Client: The target is small ribosomal subunit protein uS4 from Methanocorpusculum labreanum. Its sequence is MGYPGKNTKQYSSPKRRFEKSRIESERVLAITYGLRNKREIWRATEVLRKHRSGAREVLAMTSSIGEAPKTIARRDELVGTLQRYGLLGPDAAMDNILSLKVEDILERRLQTIVYRKGLARSPKQARQLITHGHIAINGQRVSVPSYMVSIAEEAGIMYYATSSLGDEANGERQRIMNQRA

The starting binder is a 124-residue nanobody: QVQLQESGGGLVQAGGSLRLSCTTSGRTLSNGTLSWFRQAPGEEREFVGAILSSSGSTYYADSVKGRFTISRDNAKNTFYLQMNSLKTEDTAVYYCAAGLRLSFSTIPGYYDYWGQGTQVTVSS

Backbone model:
Amino acid sequence: MGYPGKNTKQYSSPKRRFEKSRIESERVLAITYGLRNKREIWRATEVLRKHRSGAREVLAMTSSIGEAPKTIARRDELVGTLQRYGLLGPDAAMDNILSLKVEDILERRLQTIVYRKGLARSPKQARQLITHGHIAINGQRVSVPSYMVSIAEEAGIMYYATSSLGDEANGERQRIMNQRA
Amino acid sequence: QVQLQESGGGLVQAGGSLRLSCTTSGRTLSNGTLSWFRQAPGEEREFVGAILSSSGSTYYADSVKGRFTISRDNAKNTFYLQMNSLKTEDTAVYYCAAGLRLSFSTIPGYYDYWGQGTQVTVSS
Repeated sequence: MGYPGKNTKQYSSPKRRFEKSRIESERVLAITYGLRNKREIWRATEVLRKHRSGAREVLAMTSSIGEAPKTIARRDELVGTLQRYGLLGPDAAMDNILSLKVEDILERRLQTIVYRKGLARSPKQARQLITHGHIAINGQRVSVPSYMVSIAEEAGIMYYATSSLGDEANGERQRIMNQRA
Repeated sequence: QVQLQESGGGLVQAGGSLRLSCTTSGRTLSNGTLSWFRQAPGEEREFVGAILSSSGSTYYADSVKGRFTISRDNAKNTFYLQMNSLKTEDTAVYYCAAGLRLSFSTIPGYYDYWGQGTQVTVSS
């Protein structure tokens, strides 16, 4: 996956501009969130697309068969999932789902939340700490940076019990605390 | 840049009510989230609740659910925290915080802009 080459005709300005703009925005997102590659962005985009598709399906069912039990069940499943991850409030409408952006999905990654909690100096360090087993959720080690964190799990994100970073006297812990202060 | 200012804190008896205000200025929060946090002495900031500016959807911590309500007045660029059935454990400095994302979080580090806080004291 790379920049398309300059085309002398049909790809010159609009396609090259659009693809160059998309590639640049993906590069910015990868840097901002400390992602290893663009595939992590594309996976988050696919998650978003799936949720948006679910919302459109519920709207279509509502238009076709109304508030039948099947429509309500599908709606409640979709809403419950998104509420669990902090992407919707309890009274949200289907149109709210259509307003979500890929950044909203990326904010729910364990990597991002470890950084936001101040457990790491940067999103890249957060990724490193997770993959090396320094991060736990409710006492259980989680080593997957892309783990989608629920709202209920946020308070339980800490250094793993045997991690040296749990000791405030640790030199790297001090550097994290100083930089994040 | 978004600037936030809380007001409305004070002393209130247990069981009483109080309404806090958070006035916003600068950039509009139309695509953002406003959250309320509180901090008791010697404790970390605790999430109270959030409102998604685009939809008006709200979320509340279990400790305040059913007692506190977040609302907004877009014409005045003001958000409110209505606190009912107050308890002594609600005593804290209350902060409003804003982020420029549609999602919300209970983690203070999600929020880019903070007010200076307003004291709420609930006497028994």

Where does it sit?

Consultant: It sits against several target helices and the loop around target Gly86, using its CDR2 and CDR3 loops. Numbering is sequential along each chain, not an antibody scheme. All structures and binding outcomes here are computed estimates, and none has been measured. Each variant is built on, and compared with, the best design so far, called the parent sequence.

Client: Binder Ser57, in CDR2, rests against target Gly89. Does Ser57 to Gln compromise binding relative to the parent sequence?

Consultant: Yes, predicted binding suffers. The glutamine hydrogen-bonds to the backbone of target Gly89 and Asp91 and touches Ala92, so the contacts don't explain the loss.

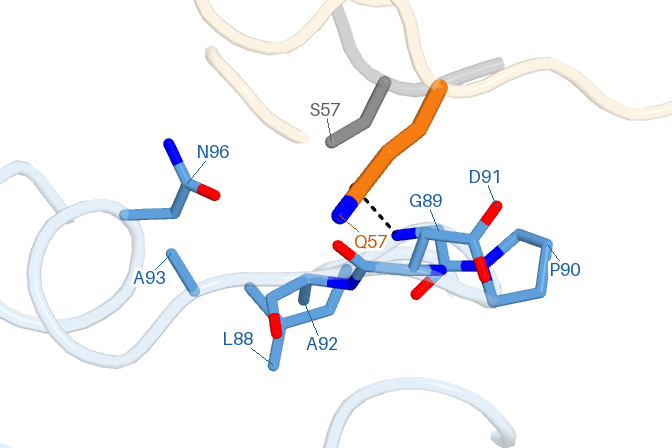
Ser57 to Gln, with the old side chain gray, the new one orange, and target residues including Gly89, Asp91 and Ala92 blue. Dashes in these pictures mark polar contacts in a single prediction; the text goes by what most predictions agree on, which may be fewer bonds.

Client: Is the binder improved by Ser57 to Lys, at that same spot beside target Gly89?

Consultant: It appears not; predicted binding worsens sharply, and no reliable pose emerges. With both longer side chains losing, this position probably prefers a small residue.

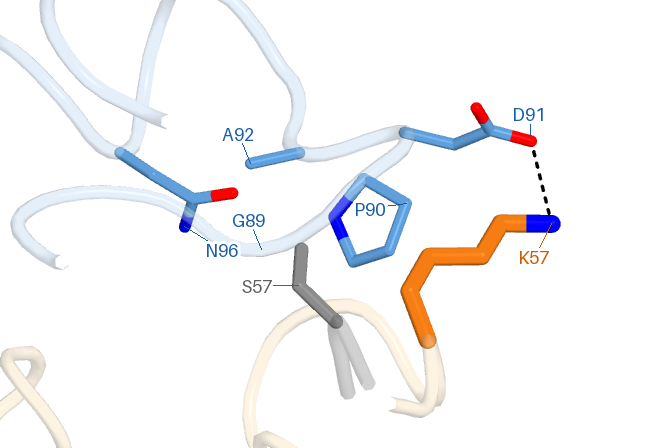
Ser57 to Lys, near target Gly89, Pro90 and Asp91.

Client: Binder Gly99, in CDR3, has no stable target contact. Is binding preserved, improved or reduced following Gly99 to Ser?

Consultant: Improved, in the prediction, so Ser99 joins the parent sequence. It makes no stable contact either, though binder Leu52 now meets target Leu88. Replacing a flexible glycine may steady the loop.

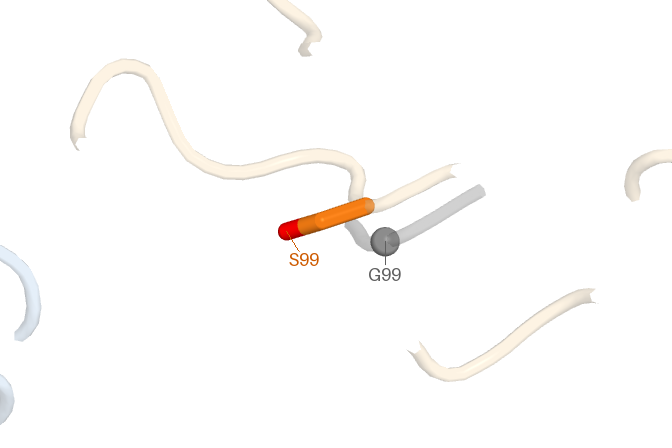
Gly99 to Ser, with no target residue close enough to draw.

Client: Binder Ile107 nestles against target Ile113, Arg116, Lys117 and Glu154. True or false: the Ile107 to Thr variant and the parent sequence bind about equally?

Consultant: False; the variant is predicted to bind far worse and cannot be placed with confidence. Threonine is smaller and more polar, and this particular parent may depend on isoleucine's nonpolar contact.

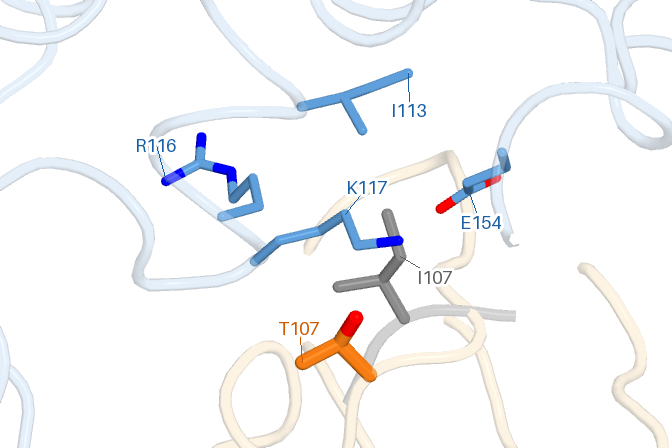
Ile107 to Thr, among target Ile113, Arg116, Lys117 and Glu154.

Client: Binder Ser103 touches target Leu87, and binder Tyr110 lies against target Glu107. Do Ser103 to Leu and Tyr110 to Gln together make a better binder?

Consultant: No, a worse one, as modelled. Leu103 only grazes target Gly86 and Asp104, while Gln110 keeps the Glu107 contact and hydrogen-bonds to its backbone. Binder Leu52 and Leu102 lose their contacts with target Leu88 and Ser99. Leucine may be too bulky at 103, but the two edits' effects can't be separated.

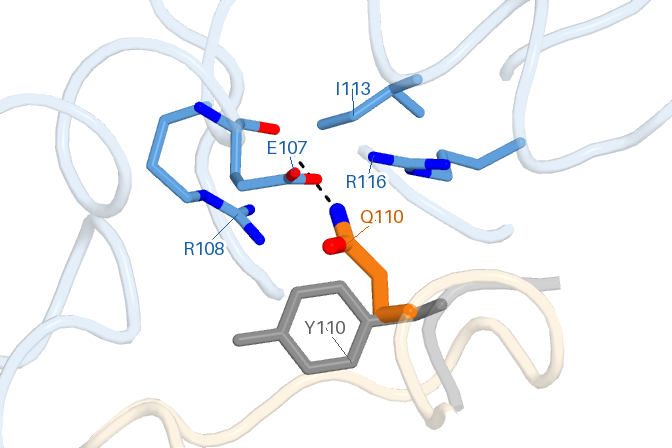
Tyr110 to Gln, near target Glu107, Arg108 and Arg116.

Client: Binder Arg101 forms a salt bridge with target Glu107, close to the like charge of target Arg116. Does the nanobody bind better with Arg101 to Lys?

Consultant: No, it is expected to bind worse. Lysine still touches Glu107, but the salt bridge is absent here, which probably accounts for the drop.

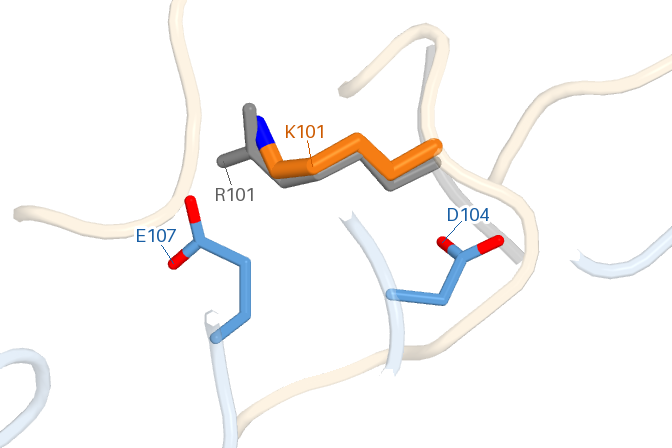
Arg101 to Lys, beside target Asp104 and Glu107.

Client: Binder Gly109 just brushes target Arg116. Does Gly109 to Trp compromise binding?

Consultant: Yes, severely in the prediction, which offers no dependable pose. The loop may lack room for a large ring, or need a backbone shape that glycine adopts most easily.

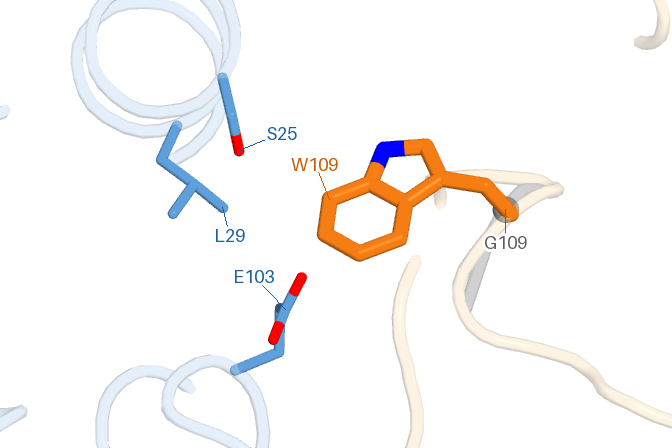
Gly109 to Trp, with the old binder laid onto the new pose and target Ser25, Leu29 and Glu103 drawn.

Client: Is the binder improved by pairing Arg101 to Lys with Gly109 to Gln, changing the residues beside target Glu107 and Arg116?

Consultant: It appears not; computed binding is far worse and the placement uncertain. The lysine alone costs less, which suggests that losing the glycine adds to the damage.

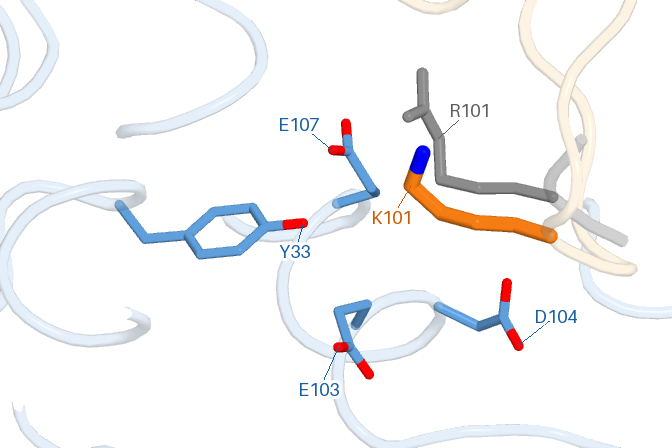
Arg101 to Lys in the paired variant, near target Tyr33, Asp104 and Glu107.

Client: Binder Tyr110 leans on target Glu107. Is binding preserved, improved or reduced following Tyr110 to Phe?

Consultant: Preserved, as predicted, and the parent sequence keeps tyrosine. Phenylalanine only skims target Glu107 and Arg116, while binder Arg101 gains a hydrogen bond to target Tyr33 and a salt bridge to Asp104. The hydroxyl seems dispensable, perhaps because those gains compensate.

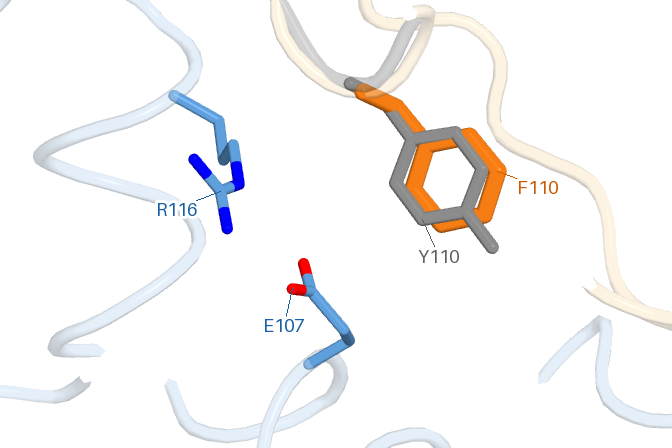
Tyr110 to Phe, beside target Glu107 and Arg116.

Client: Binder Ser103 sits against target Leu87. True or false: the Ser103 to Ala variant and the parent sequence bind about equally?

Consultant: False; the variant is predicted to bind better, and Ala103 is carried forward. It still touches Leu87, while binder Leu102 loses a backbone hydrogen bond to target Asp104. A methyl group may suit the nonpolar leucine, but the contacts don't clearly explain the gain.

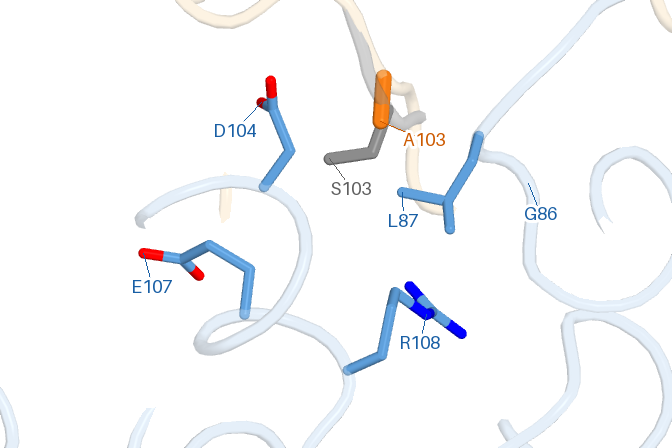
Ser103 to Ala, near target Gly86, Leu87 and Asp104.

Client: In this new parent, binder Ile107 still contacts target Ile113, Arg116, Lys117 and Glu154. Does Ile107 to Thr make it a better binder?

Consultant: No, it's about the same in the prediction, so isoleucine stays. Threonine gives up Ile113, keeps Arg116 and Lys117, and hydrogen-bonds to Glu154 through backbone and side chain, as binder Thr106 loses its own such bonds. The same edit is very costly before Ala103 arrives, so its effect seems to depend on the surrounding sequence.

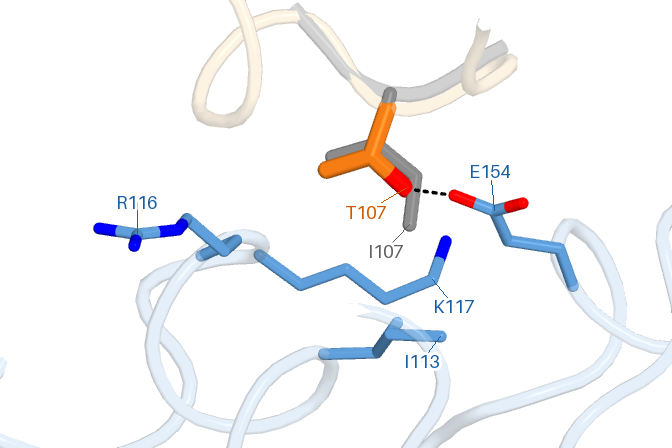
Ile107 to Thr, with target Ile113, Arg116, Lys117 and Glu154.

Client: Binder Phe104 presses on target Gly86 and Ile151, and its backbone hydrogen-bonds to that of Gly86. Does the nanobody bind better with Phe104 to Asn?

Consultant: No, far worse as computed, with no trustworthy pose. Asparagine could make the same backbone bond in principle, so the missing piece is probably the large hydrophobic ring.

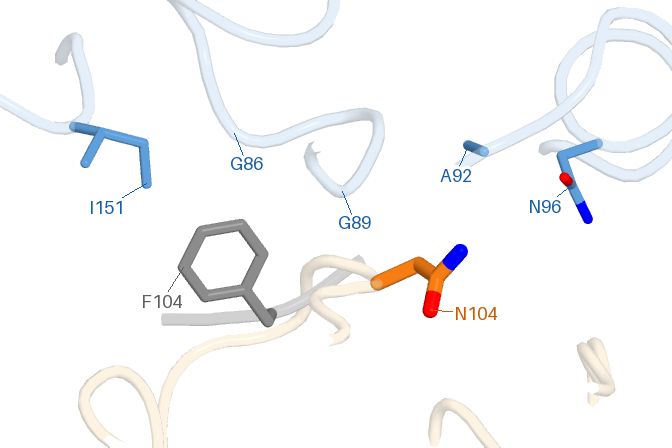
Phe104 to Asn, with target Gly86, Gly89 and Ile151.

Client: Binder Leu52 touches target Leu88, and binder Ile107 meets target Ile113, Arg116, Lys117 and Glu154. Does combining Leu52 to Phe with Ile107 to Thr compromise binding?

Consultant: No, it's a slight predicted improvement, and both edits enter the parent sequence. Phe52 covers target Gly89 as well as Leu88, while Thr107 again trades Ile113 for hydrogen bonds to Glu154. Since threonine alone changes little in the same parent, the broader ring probably supplies the small gain.

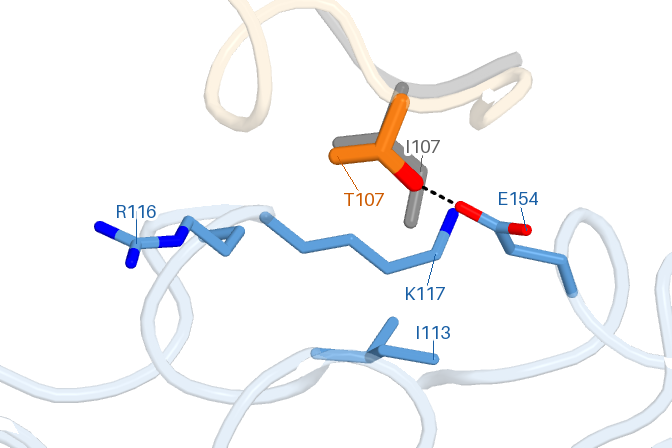
Ile107 to Thr in the paired variant, near target Ile113, Arg116, Lys117 and Glu154.

Client: Binder Ala103 rests on target Leu87. Is the binder improved by reverting Ala103 to Ser?

Consultant: It appears not; predicted binding hardly changes, and alanine stays. Serine keeps the Leu87 contact, and the backbones of binder Leu102 and Ser103 gain hydrogen bonds to target Asp104. Alanine's earlier advantage apparently depends on context too.

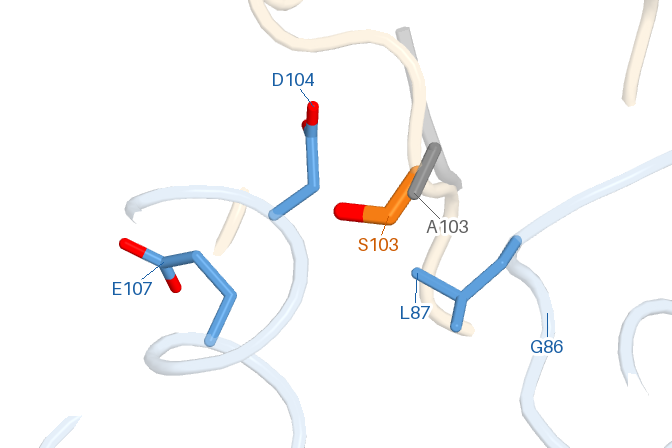
Ala103 to Ser, near target Gly86, Leu87 and Asp104.

Client: Binder Thr107 touches target Arg116 and Lys117 and hydrogen-bonds to Glu154. Is binding preserved, improved or reduced following Thr107 to Ile?

Consultant: Preserved, as modelled, so threonine remains. Isoleucine regains target Ile113, and binder Thr106 recovers a hydrogen bond to Glu154. The two arrangements seem to be an even trade here.

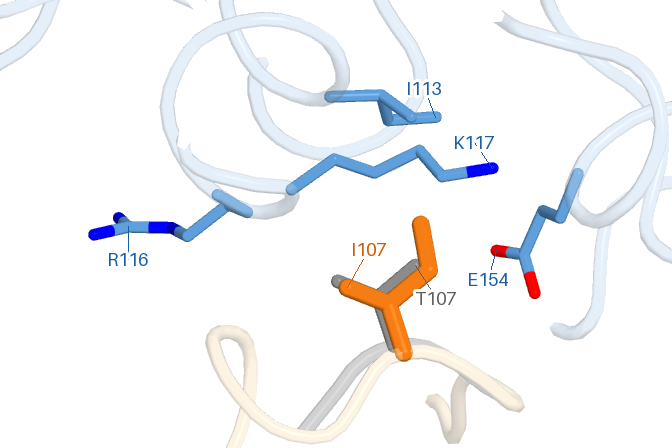
Thr107 to Ile, among target Ile113, Arg116, Lys117 and Glu154.

Client: Binder Gly109 makes only glancing contact with target Arg116. True or false: the Gly109 to Glu variant and the parent sequence bind about equally?

Consultant: False; predicted binding is far worse, and the pose is unresolved. A negative charge might seem to suit target Arg116 and Lys117, but every variant replacing this glycine fares badly, pointing to a need for space or backbone freedom.

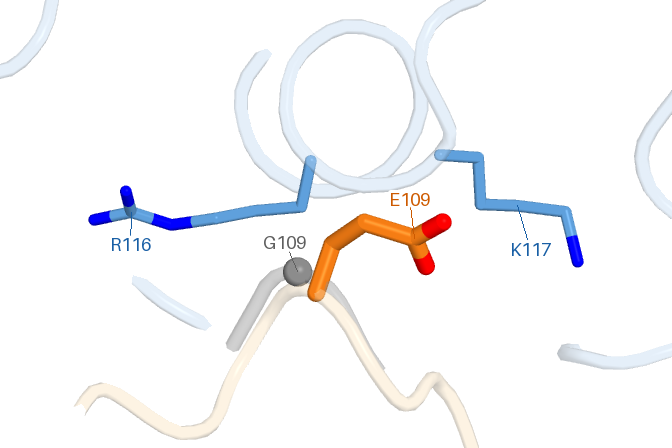
Gly109 to Glu, beside target Arg116 and Lys117.

Client: Binder Thr106 lightly contacts target Ile151 and Glu154. Does Thr106 to Tyr make this a better binder?

Consultant: No, a far worse one by prediction. Tyrosine lies against both residues, with a backbone hydrogen bond to Glu154, and binder Ser57 gains contact with target Pro90. These contacts leave the loss unexplained.

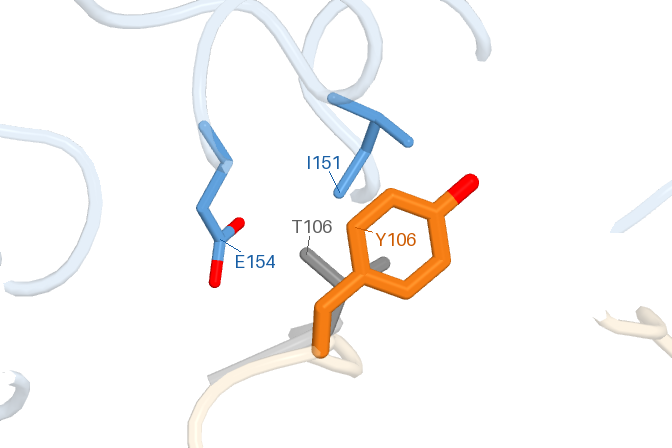
Thr106 to Tyr, beside target Ile151 and Glu154.

Client: Binder Phe52 covers target Leu88 and Gly89, and binder Arg101 pairs with target Glu107. Does the nanobody bind better with Phe52 to Arg plus Arg101 to Lys?

Consultant: No, about the same as computed, so neither is kept. Arg52 touches target Leu88 and Asn96 and hydrogen-bonds to the backbone of Leu87. Lys101 holds the Glu107 salt bridge this time, while binder Phe104 loses its packing against target Gly86 and Ile151. Gains and losses may cancel.

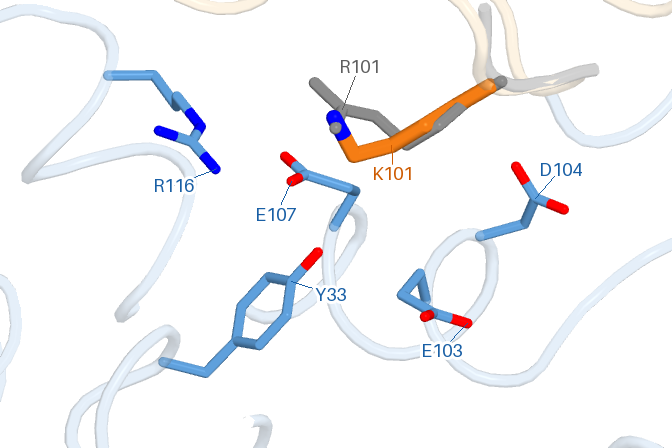
Arg101 to Lys, near target Asp104, Glu107 and Arg116.

Client: Which design comes out best overall?

Consultant: The one carrying Leu52 to Phe, Gly99 to Ser, Ser103 to Ala and Ile107 to Thr. It has a confidently modelled interface and is predicted to bind far better than the start. Its sequence is QVQLQESGGGLVQAGGSLRLSCTTSGRTLSNGTLSWFRQAPGEEREFVGAIFSSSGSTYYADSVKGRFTISRDNAKNTFYLQMNSLKTEDTAVYYCAASLRLAFSTTPGYYDYWGQGTQVTVSS

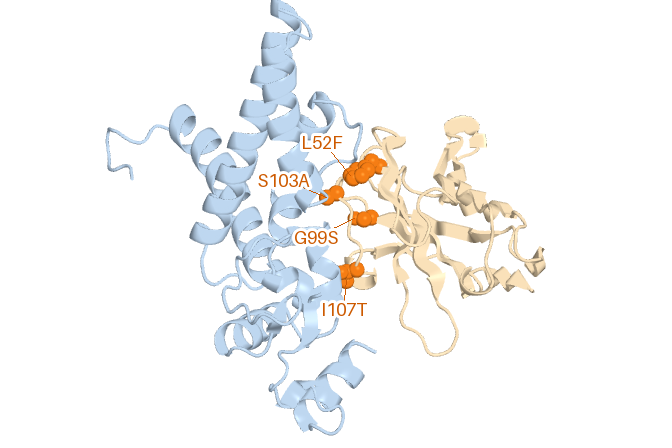
The whole final complex, with the target pale blue, the binder pale orange, and side chains that differ from the start as orange spheres.

Client: So what does this target want from a binder?

Consultant: The predictions favor an interface carried mainly by CDR3. Binder Phe104 supplies a hydrophobic ring against target Gly86 and Ile151. Binder position 101 supplies a positive charge for target Glu107, with arginine holding that bridge more consistently than lysine. Binder Ser105 and Thr107 hydrogen-bond to target Glu154, though isoleucine serves about equally at 107 and is safer across backgrounds. Either tyrosine or phenylalanine suits binder position 110.

Elsewhere on the binder, they favor serine over glycine at 99, a small residue at 103 against target Leu87, and, slightly, phenylalanine at 52 over target Leu88 and Gly89. They argue against replacing binder Gly109, removing the ring at 104, putting tyrosine at 106, or lengthening Ser57 to glutamine or lysine. Added contacts alone do not promise better predicted binding, and an edit's effect in one parent sequence may not hold in another.